Interviewer: The target is a ribosomal-protein-alanine N-acetyltransferase from Bacteroidota: MLSPNFNPFPVLVTERLILRRFTRDDAADLFEMRSNETVMQYIHRPINKTIDDAIALIDVIEDLLGKNDGITWCICLKNNDKYIGSIGFWRIEKDSHRAEIGYLLNPAYQGQGLMQEAITAAIDYGFNVMKLHSIGAYVSPGNFASIKLLLKNNFVQEAYFKEDHLYNGRFEDTMVYSLLTQT

The starting antibody Fv, with heavy (HC) and light (LC) chains each numbered sequentially, is: VH: QVQLQQSGPRLVRPSQTLSLTCAISGDSINARNRYWSWIRQSPSRGLEWLGRTEFTMGGNNYYAVSVKSRITVNPDTSRNQFTLQLNSVTPEDTALYYCARTGSKRREKTALKYWGQGTLVTVSS VL: QSALTQPASVSGSPGQSITISCTGTSSIDIDKSYISWYQQHPDKAPKVLLYDFSKRPSGVSSRFSGSKSGNTASLTISGLQAEDQADYHCSSLTPDDLYVFGGGTKLTVL

A model of the two together, with the target as the first chain:
């Protein structure tokens, strides 16, 4: 059984980014992202309506972290600590040595290779520190940017589930991508 | 076999918070594509769905309009359970309370397949 | 007041077929909803009989069938048996991902 330990919190550093722990001081920036319909269009969750919704999300992230049941990094620019998105392993299947990766990026920072830097660091941590055997990603077929990112990082589509997810009264399809550890 | 076991007080005074717990066996609160609900039943209103939660990054909670200002439903991964908190109760909140989980296959997710045993809660002074 | 209307009671004799209706009011469009049916015996939790109008979960008898026409969903019980005496509830899952229950129908088997 996999036994990840996120204490102390594993800060990750890249060329342009620092991937750090969320604090409640991040609530305003998180709310800006989670209240934006364009940002949330492929995240099948209600849009945040108040800053309290963002605080509640940070509290959930911290609860999972404290239990070693999930980890979510705040993606920040190295030079000014500007919050630009998040990435993490939300759902950890400890018996199967597998985790689900999820990520979100501020549209103002898209197209600059920043999420590529973040996902490279997160994948490395997942395989080399958490000792995951595989990483899964679950995406809407219309999320073309996410699909391109996954393919660029050698994820392989392993399933297409028709009408797998119910959101806003509509059943939607799910594509499943996986990346296996290199041994 | 999925089983839902409810617990909580059977008598609550007006203006207090009603708190109920639903313990899960044979399944996990953090499994994909499961919705976890609270429902109540009274002679005057019949079955009344109160709200649900889905374990996802960011939370995915829906609440009935009639209770939205007073209700919270929370998952608890460490105890494999979920809870109901209903604030500022009145005698109108007296009911038989159930927890339930949806089906897991595609359109079975539109129905409440597994139910707890029920907890009769009386709100009076 | 429920947005789904059911008859308060229905009755039938063993071996007969009976039908219970569930009609959307002005606030519920059945065509944009998912209708489920539940059986509830006294002092028991509801048990799902049908989902998505007419689909049966594993283990539910084929004597229970469902249909829709216009803004009305229907549950039909064929070959009525004494143990079918119970309350029957319909529910709607709306486009807003909210559940609404009908008022319930008491079935008496004579």
């Amino acid at each position: 059984m996999l036994s990840p330990n996120f204490n102390p919190f594993p800060v990750l550093v890249t060329e342009r980014l620092i991937l750090r722990r969320f604090t409640r001081d991040d609530a305003a920036d998180l709310f800006e992202m989670r209240s934006n319909e364009t940002v949330m269009q492929y995240i099948h969750r209600p849009i945040n309506k108040t800053i309290d919704d963002a605080i509640a999300l940070i509290d959930v992230i911290e609860d999972l972290l404290g239990k070693n049941d999930g980890i979510t990094w705040c993606i920040c620019l190295k030079n000014n600590d500007k919050y630009i998105g998040s990435i993490g392993f939300w759902r950890i299947e400890k018996d199967s040595h597998r985790a689900e990766i999820g990520y979100l990026l501020n549209p103002a920072y898209q197209g600059q290779g920043l999420m590529q830097e973040a996902i490279t660091a997160a994948i490395d941590y997942g395989f080399n520190v958490m000792k995951l055997h595989s990483i899964g990603a679950y995406v809407s077929p219309g999320n073309f940017a996410s699909i391109k990112l996954l393919l660029k990082n050698n994820f392989v589509q392993e399933a297409y589930f028709k009408e797998d997810h119910l959101y806003n009264g509509r059943f939607e399809d799910t594509m499943v991508y996986s990346l296996l550890t290199q041994t | 076999q999925v089983q839902l076991q409810q617990s909580g007080p059977r008598l609550v005074r007006p203006s207090q918070t009603l708190s109920l717990t639903c313990a899960i066996s044979g399944d996990s609160i953090n499994a994909r594509n499961r919705y976890w609900s609270w429902i109540r039943q009274s002679p005057s209103r019949g079955l009344e769905w109160l709200g649900r939660t889905e374990f996802t990054m960011g939370g995915n909670n829906y609440y009935a309009v009639s209770v939205k200002s007073r209700i919270t439903v929370n998952p608890d991964t460490s105890r494999n359970q979920f809870t109901l908190q209903l604030n500022s109760v009145t005698p109108e909140d007296t009911a038989l309370y159930y927890c339930a989980r949806t089906g897991s296959k595609r359109r079975e997710k539109t129905a409440l397949k597994y139910w707890g045993q029920g907890t009769l809660v009386t709100v009076s002074s | 007041q429920s947005a789904l209307t059911q008859p308060a009671s229905v009755s039938g004799s063993p071996g007969q077929s009976i039908t219970i209706s569930c009609t959307g009011t002005s606030s519920i469009d059945i065509d944009k909803s998912y209708i489920s049916w539940y059986q509830q015996h006294p002092d028991k939790a509801p048990k799902v009989l049908l989902y998505d109008f007419s689909k049966r979960p594993s283990g539910v008898s084929s004597r229970f069938s469902g249909s829709k026409s216009g803004n009305t969903a229907s549950l039909t019980i064929s070959g009525l048996q004494a143990e079918d005496q119970a309350d029957y509830h319909c529910s709607s899952l709306t486009p807003d991902d909210l559940y609404v229950f009908g008022g319930g129908t008491k079935l008496t088997v004579l």

Designer: All structures and binding changes here are computed predictions, not measurements.

Interviewer: The first step is HC R32K+K109R. What happens?

Designer: The pair is predicted to destabilize the complex severely. In the starting baseline, HC Arg32 in CDR-H1 lies against target Arg91 and Tyr138 and forms a salt bridge with target Glu100. HC Lys109 in CDR-H3 hydrogen-bonds to the backbone of target Asp164. The variant cannot be placed reliably, so preserving charge is not enough, though neither mutation can be blamed alone.

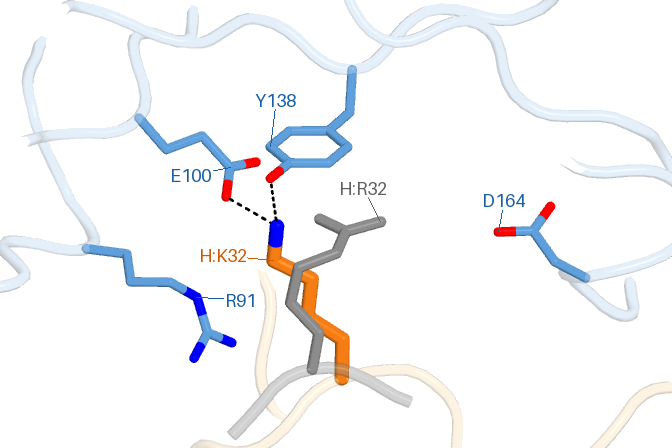
HC R32K, with the old side chain gray, the new one orange, and target Arg91, Glu100, Tyr138 and Asp164 blue. Dashes in these pictures mark polar contacts in a single prediction; the text follows the consensus of the predictions, so the two can differ.

Interviewer: What about HC G58V, in CDR-H2?

Designer: It is computed to be unfavorable. The glycine only grazes target Arg45, Leu57 and Trp90, and with valine no dependable binding geometry emerges. A nonpolar side chain that branches close to the backbone may fit poorly here.

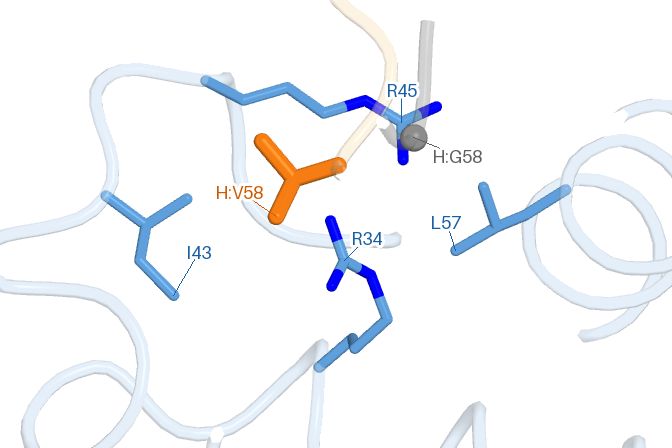
HC G58V beside target Arg34, Ile43, Arg45 and Leu57.

Interviewer: How does HC R32H+E54P+T110W fare?

Designer: Strong destabilization is predicted. Besides replacing the arginine, it changes HC Glu54 in CDR-H2, which brushes target His165, and HC Thr110 in CDR-H3, which rests on target Phe171. Histidine's shorter reach, proline's rigidity or tryptophan's bulk could each be responsible, but the modelled complex is too uncertain to tell.

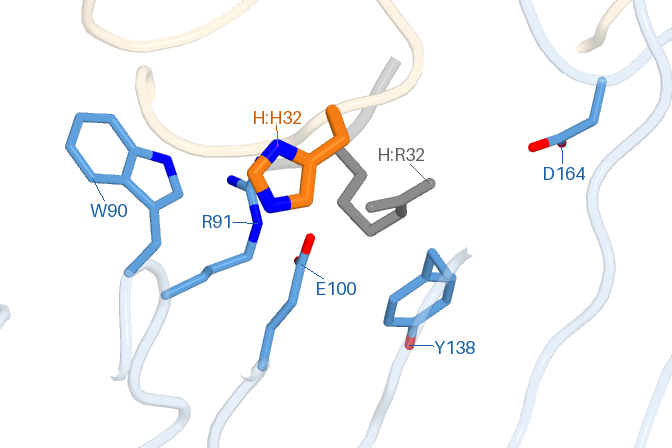
HC R32H overlaid on the baseline pose, with target Trp90, Arg91, Glu100, Tyr138 and Asp164.

Interviewer: And HC I29V, in CDR-H1?

Designer: This mutation is predicted to stabilize the complex and enters the baseline. Neither side chain keeps contact with the target, and the gains appear elsewhere. HC Asn33 adds hydrogen bonds to target His165 and the Asp164 backbone, while HC Thr56 settles against target Trp90. The smaller residue may let the loops seat differently.

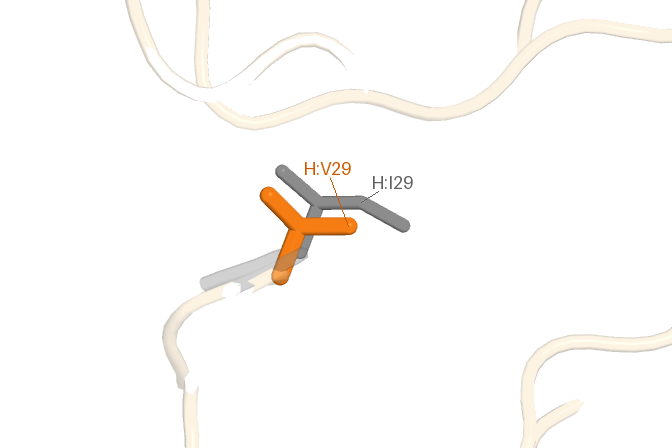
HC I29V, with no target residue near enough to show.

Interviewer: What does HC G58D do?

Designer: It is computed to be about neutral and is not kept. Where glycine offered little, aspartate forms salt bridges with target Arg34 and Arg45 and touches Leu57. However, HC Phe55 leaves target Trp90, and HC Asp76 loses its salt bridge to target Lys67. Those losses, and the cost of stripping water from charged groups, may cancel the gains.

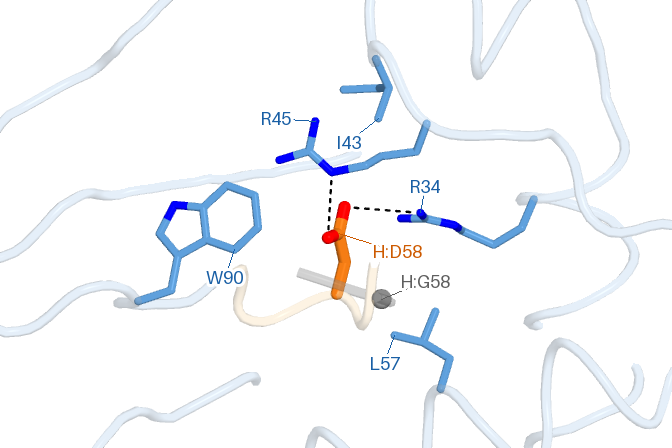
HC G58D among target Arg34, Ile43, Arg45, Leu57 and Trp90.

Interviewer: Suppose the step is HC Y35W+G58D.

Designer: Together they are computed to be favorable, and both carry forward. In CDR-H1, HC Tyr35 hydrogen-bonds to the backbone of target Leu166, whereas tryptophan lays its larger ring against that residue. HC Asp58 again pairs with target Arg34 and Arg45. Since G58D alone is neutral, the tryptophan seems to make the difference, perhaps through hydrophobic packing, although it may need the aspartate alongside it.

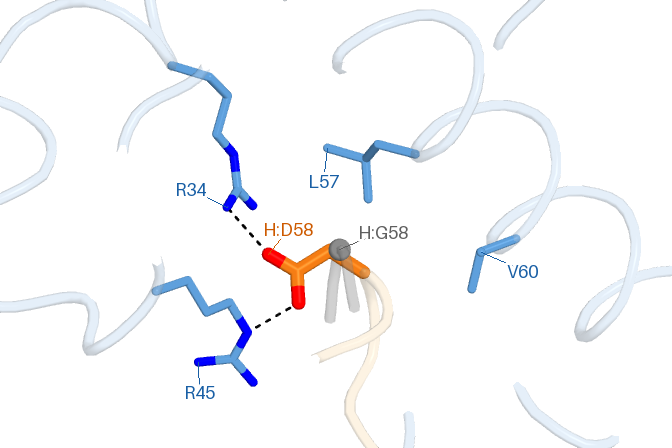
HC G58D with target Arg34, Arg45, Leu57 and Val60.

Interviewer: What comes of HC R32W + LC P95N?

Designer: The complex is predicted to be greatly destabilized, with no trustworthy arrangement. In this baseline, HC Arg32 forms a salt bridge with target Asp164 and a hydrogen bond with target Thr174, and tryptophan cannot supply that charge. LC Pro95 in CDR-L3 bonds to target Gly169 backbone to backbone, which depends less on the side chain. That makes the arginine the likelier loss.

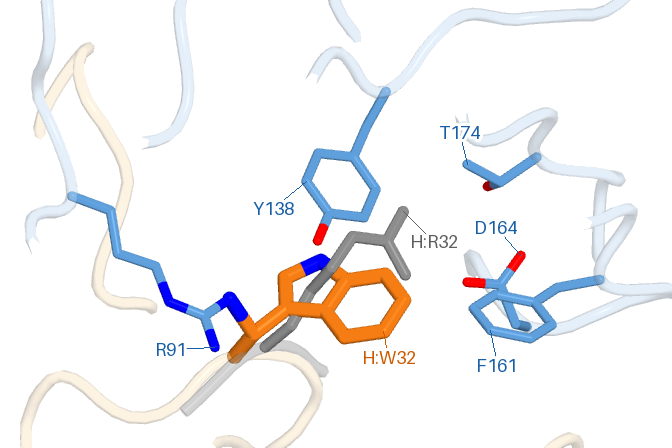
HC R32W near target Arg91, Tyr138, Phe161, Asp164 and Thr174.

Interviewer: How about LC F53V, in CDR-L2?

Designer: Predicted stability is essentially unchanged, so the baseline stays. Neither residue engages the target consistently. The hydrogen bond from HC Arg32 to target Thr174 disappears, which suggests that this particular bond is dispensable.

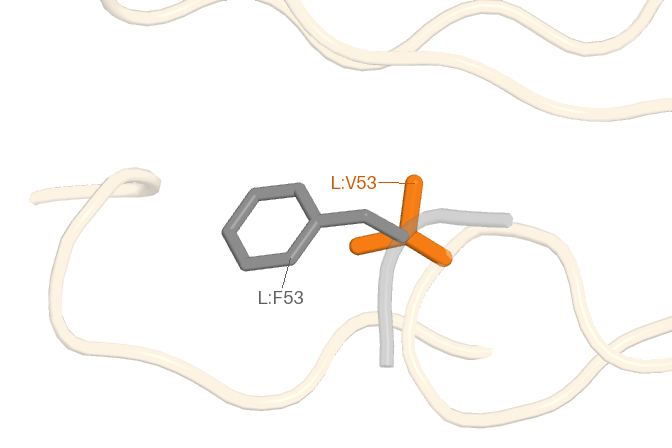
LC F53V, with no target residue within drawing distance.

Interviewer: And HC T56S + LC P95N?

Designer: The pair is computed to be neutral and is left out. At HC position 56 in CDR-H2, serine retains the hydroxyl and the hydrogen bond to target Arg45, though it loses threonine's packing there. LC Asn95 preserves the backbone bond to target Gly169. Its tolerance here points further toward HC R32W as the earlier problem.

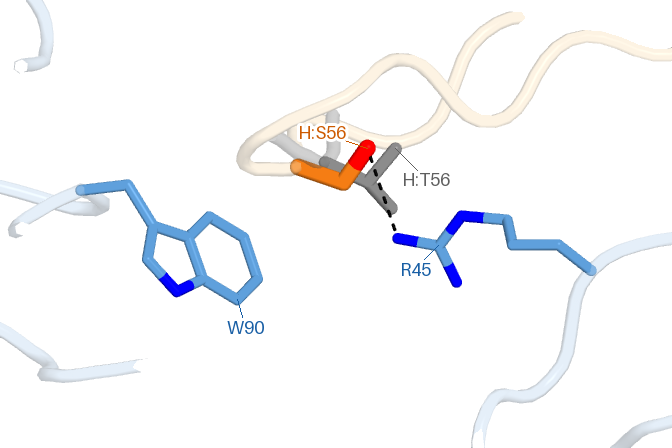
HC T56S beside target Arg45 and Trp90.

Interviewer: What is the result of HC R32E?

Designer: It is computed to be highly unfavorable. The arginine lies against target Arg91 and Tyr138 and pairs with Asp164, while the glutamate variant finds no convincing placement. A shorter, negative side chain would plausibly lose packing and repel the aspartate. This time the effect belongs to HC position 32 alone.

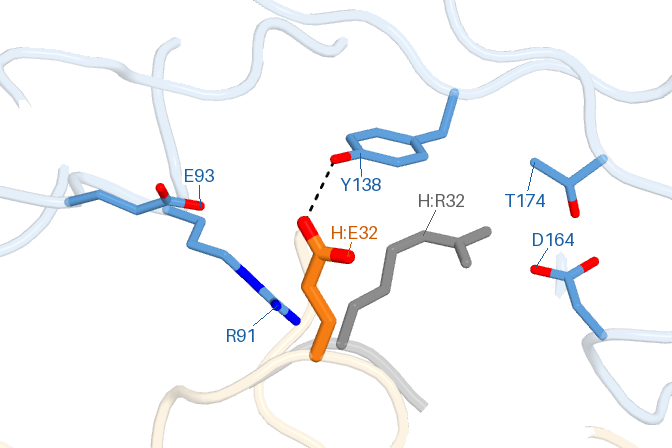
HC R32E with target Arg91, Glu93, Tyr138, Asp164 and Thr174.

Interviewer: Take HC A31S+M57F+D58F.

Designer: Little net change is predicted, and the baseline holds. HC Ser31 in CDR-H1 loses alanine's backbone hydrogen bond to target Arg91. In CDR-H2, HC Phe57 keeps methionine's contacts with target Thr72 and Trp90 and extends toward Ile87, Gly88 and Gly102. HC Phe58 exchanges the salt bridges for packing against target Arg34, Ile43 and Leu104, plus a backbone hydrogen bond to that arginine. Meanwhile, HC Arg32 switches from target Asp164 to Glu100. Broader packing may be compensating for lost polar interactions.

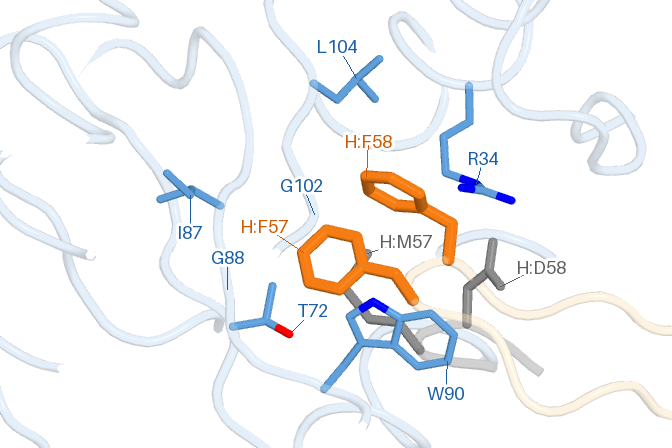
HC M57F+D58F amid target Arg34, Thr72, Ile87, Gly88, Trp90, Gly102 and Leu104.

Interviewer: What about HC K109L + LC D96S+L98K?

Designer: This step is predicted to stabilize the complex, and all three mutations join the baseline. HC Leu109 gives up lysine's hydrogen bond to the target Asp164 backbone and meets target Phe171, a natural partner for a nonpolar side chain. The two CDR-L3 positions have no lasting target contact before or after. Elsewhere, LC Asp97 gains packing with target Asn168, and HC Asp58 with target Ile61. The leucine offers the most direct explanation, but its share is not isolated.

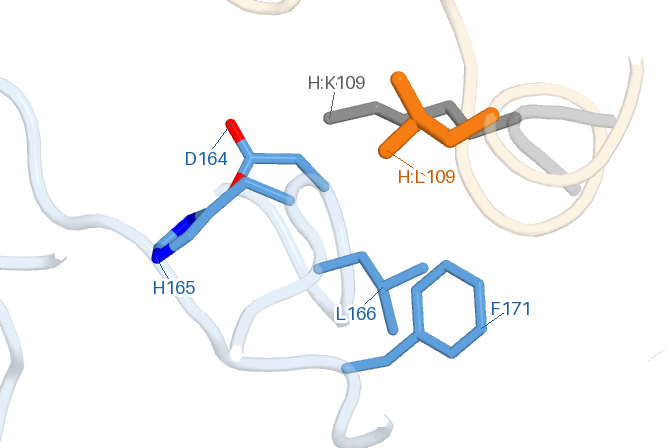
HC K109L with target Asp164, His165, Leu166 and Phe171.

Interviewer: How does HC A31L+F55W+R106Q compare?

Designer: It is computed to be unfavorable. HC Leu31, like alanine, only skims target Arg91. In CDR-H2, HC Trp55 keeps target Leu64 and Arg91 and adds a backbone hydrogen bond to the latter, but loses phenylalanine's contact with target Trp90. In CDR-H3, HC Gln106 still bonds to the backbone of target Lys162, without arginine's packing. Either loss could contribute.

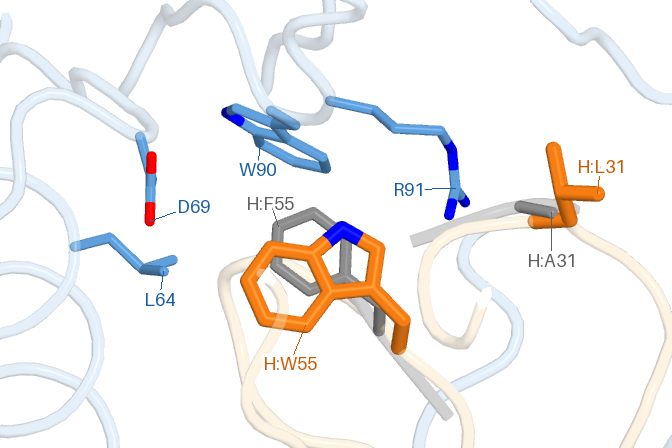
HC F55W+A31L near target Leu64, Asp69, Trp90 and Arg91.

Interviewer: And HC N60H+T110L + LC Y34A?

Designer: These are predicted to destabilize the complex. HC Asn60 in CDR-H2 hydrogen-bonds to the backbone of target His44 and leans on Arg45, whereas histidine rests on target Pro46 instead. HC Leu110 maintains contact with target Phe171. In CDR-L1, trimming LC Tyr34 to alanine removes its hydrogen bond to the target Gly169 backbone and its packing with Gly169 and Phe171. The damage may come from either chain or both.

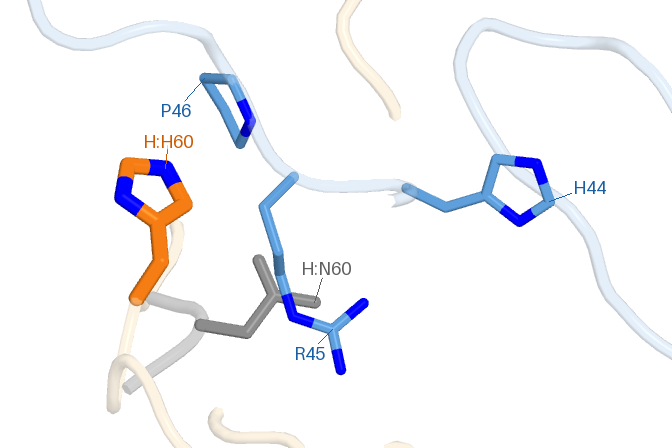
HC N60H beside target His44, Arg45 and Pro46.

Interviewer: What does HC N60D do alone?

Designer: The computed effect is unfavorable. Aspartate stays against target Arg45 but forms no salt bridge, and the bond to the target His44 backbone is gone. Asparagine's amide can donate a hydrogen bond while a carboxylate cannot, which probably matters here. HC Tyr62 also parts from target Pro46, and HC Asp58 from target Ile61.

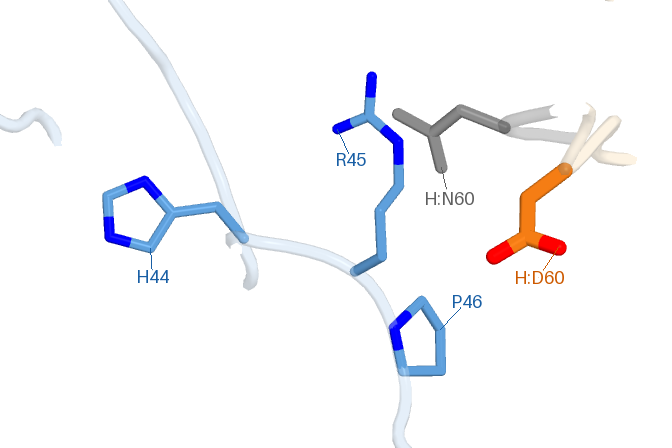
HC N60D beside target His44, Arg45 and Pro46.

Interviewer: What happens with HC R32K+F55Y?

Designer: Destabilization is predicted. HC Lys32 still touches target Arg91 and Tyr138, but pairs with Glu100 instead of Asp164 and brings its charge close to that of Arg91. HC Tyr55, like the earlier tryptophan, gains a backbone bond to target Arg91 and loses Trp90. HC Arg106 also drops its bond to target Lys162. Either mutation could be responsible.

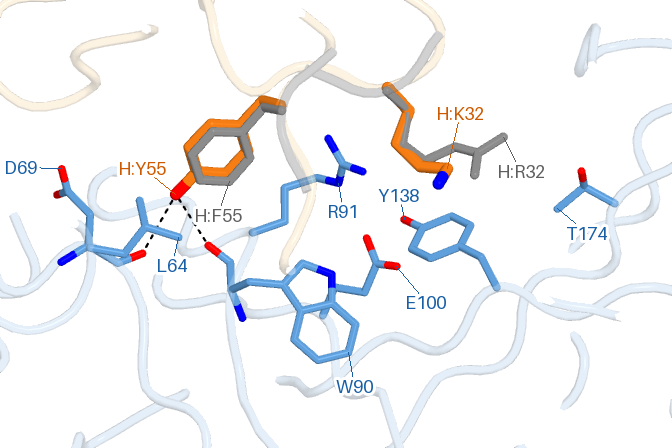
HC R32K+F55Y with target Leu64, Trp90, Arg91, Glu100 and Tyr138.

Interviewer: Which design comes out best overall?

Designer: The one carrying HC I29V+Y35W+G58D+K109L + LC D96S+L98K. It is predicted to form a far more stable complex than the start, with moderate confidence in the interface. Its sequence is: VH: QVQLQQSGPRLVRPSQTLSLTCAISGDSVNARNRWWSWIRQSPSRGLEWLGRTEFTMDGNNYYAVSVKSRITVNPDTSRNQFTLQLNSVTPEDTALYYCARTGSKRRELTALKYWGQGTLVTVSS VL: QSALTQPASVSGSPGQSITISCTGTSSIDIDKSYISWYQQHPDKAPKVLLYDFSKRPSGVSSRFSGSKSGNTASLTISGLQAEDQADYHCSSLTPSDKYVFGGGTKLTVL

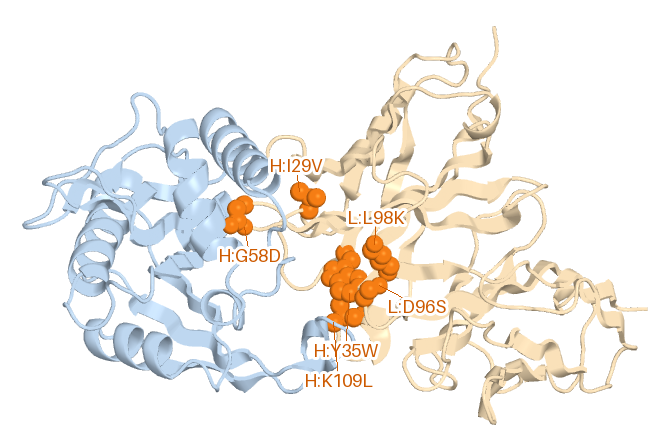
The whole final complex, with the target pale blue, the binder pale orange and side chains that differ from the start as orange spheres.

Interviewer: What does this target want from a binder?

Designer: The predictions most clearly favor arginine at HC 32, long enough to lie along target Arg91 and Tyr138 and reach an acidic partner. They also favor asparagine at HC 60, bonded to the target His44 backbone.

Around target Leu166 and Phe171, they favor aromatic and nonpolar packing, from HC Trp35 and, judging by combined mutations, HC Leu109 and LC Tyr34. Combined mutations also suggest keeping HC Phe55 against target Leu64 and Trp90. Aspartate at HC 58 complements target Arg34 and Arg45, though it brings no gain alone and phenylalanine is tolerated in combination. Away from direct contact, valine is preferred to isoleucine at HC 29.

The predictions argue against replacing HC Arg32, and against valine at HC 58 or aspartate at HC 60. More tentatively, they discourage larger rings at HC 55 and removing the ring at LC 34.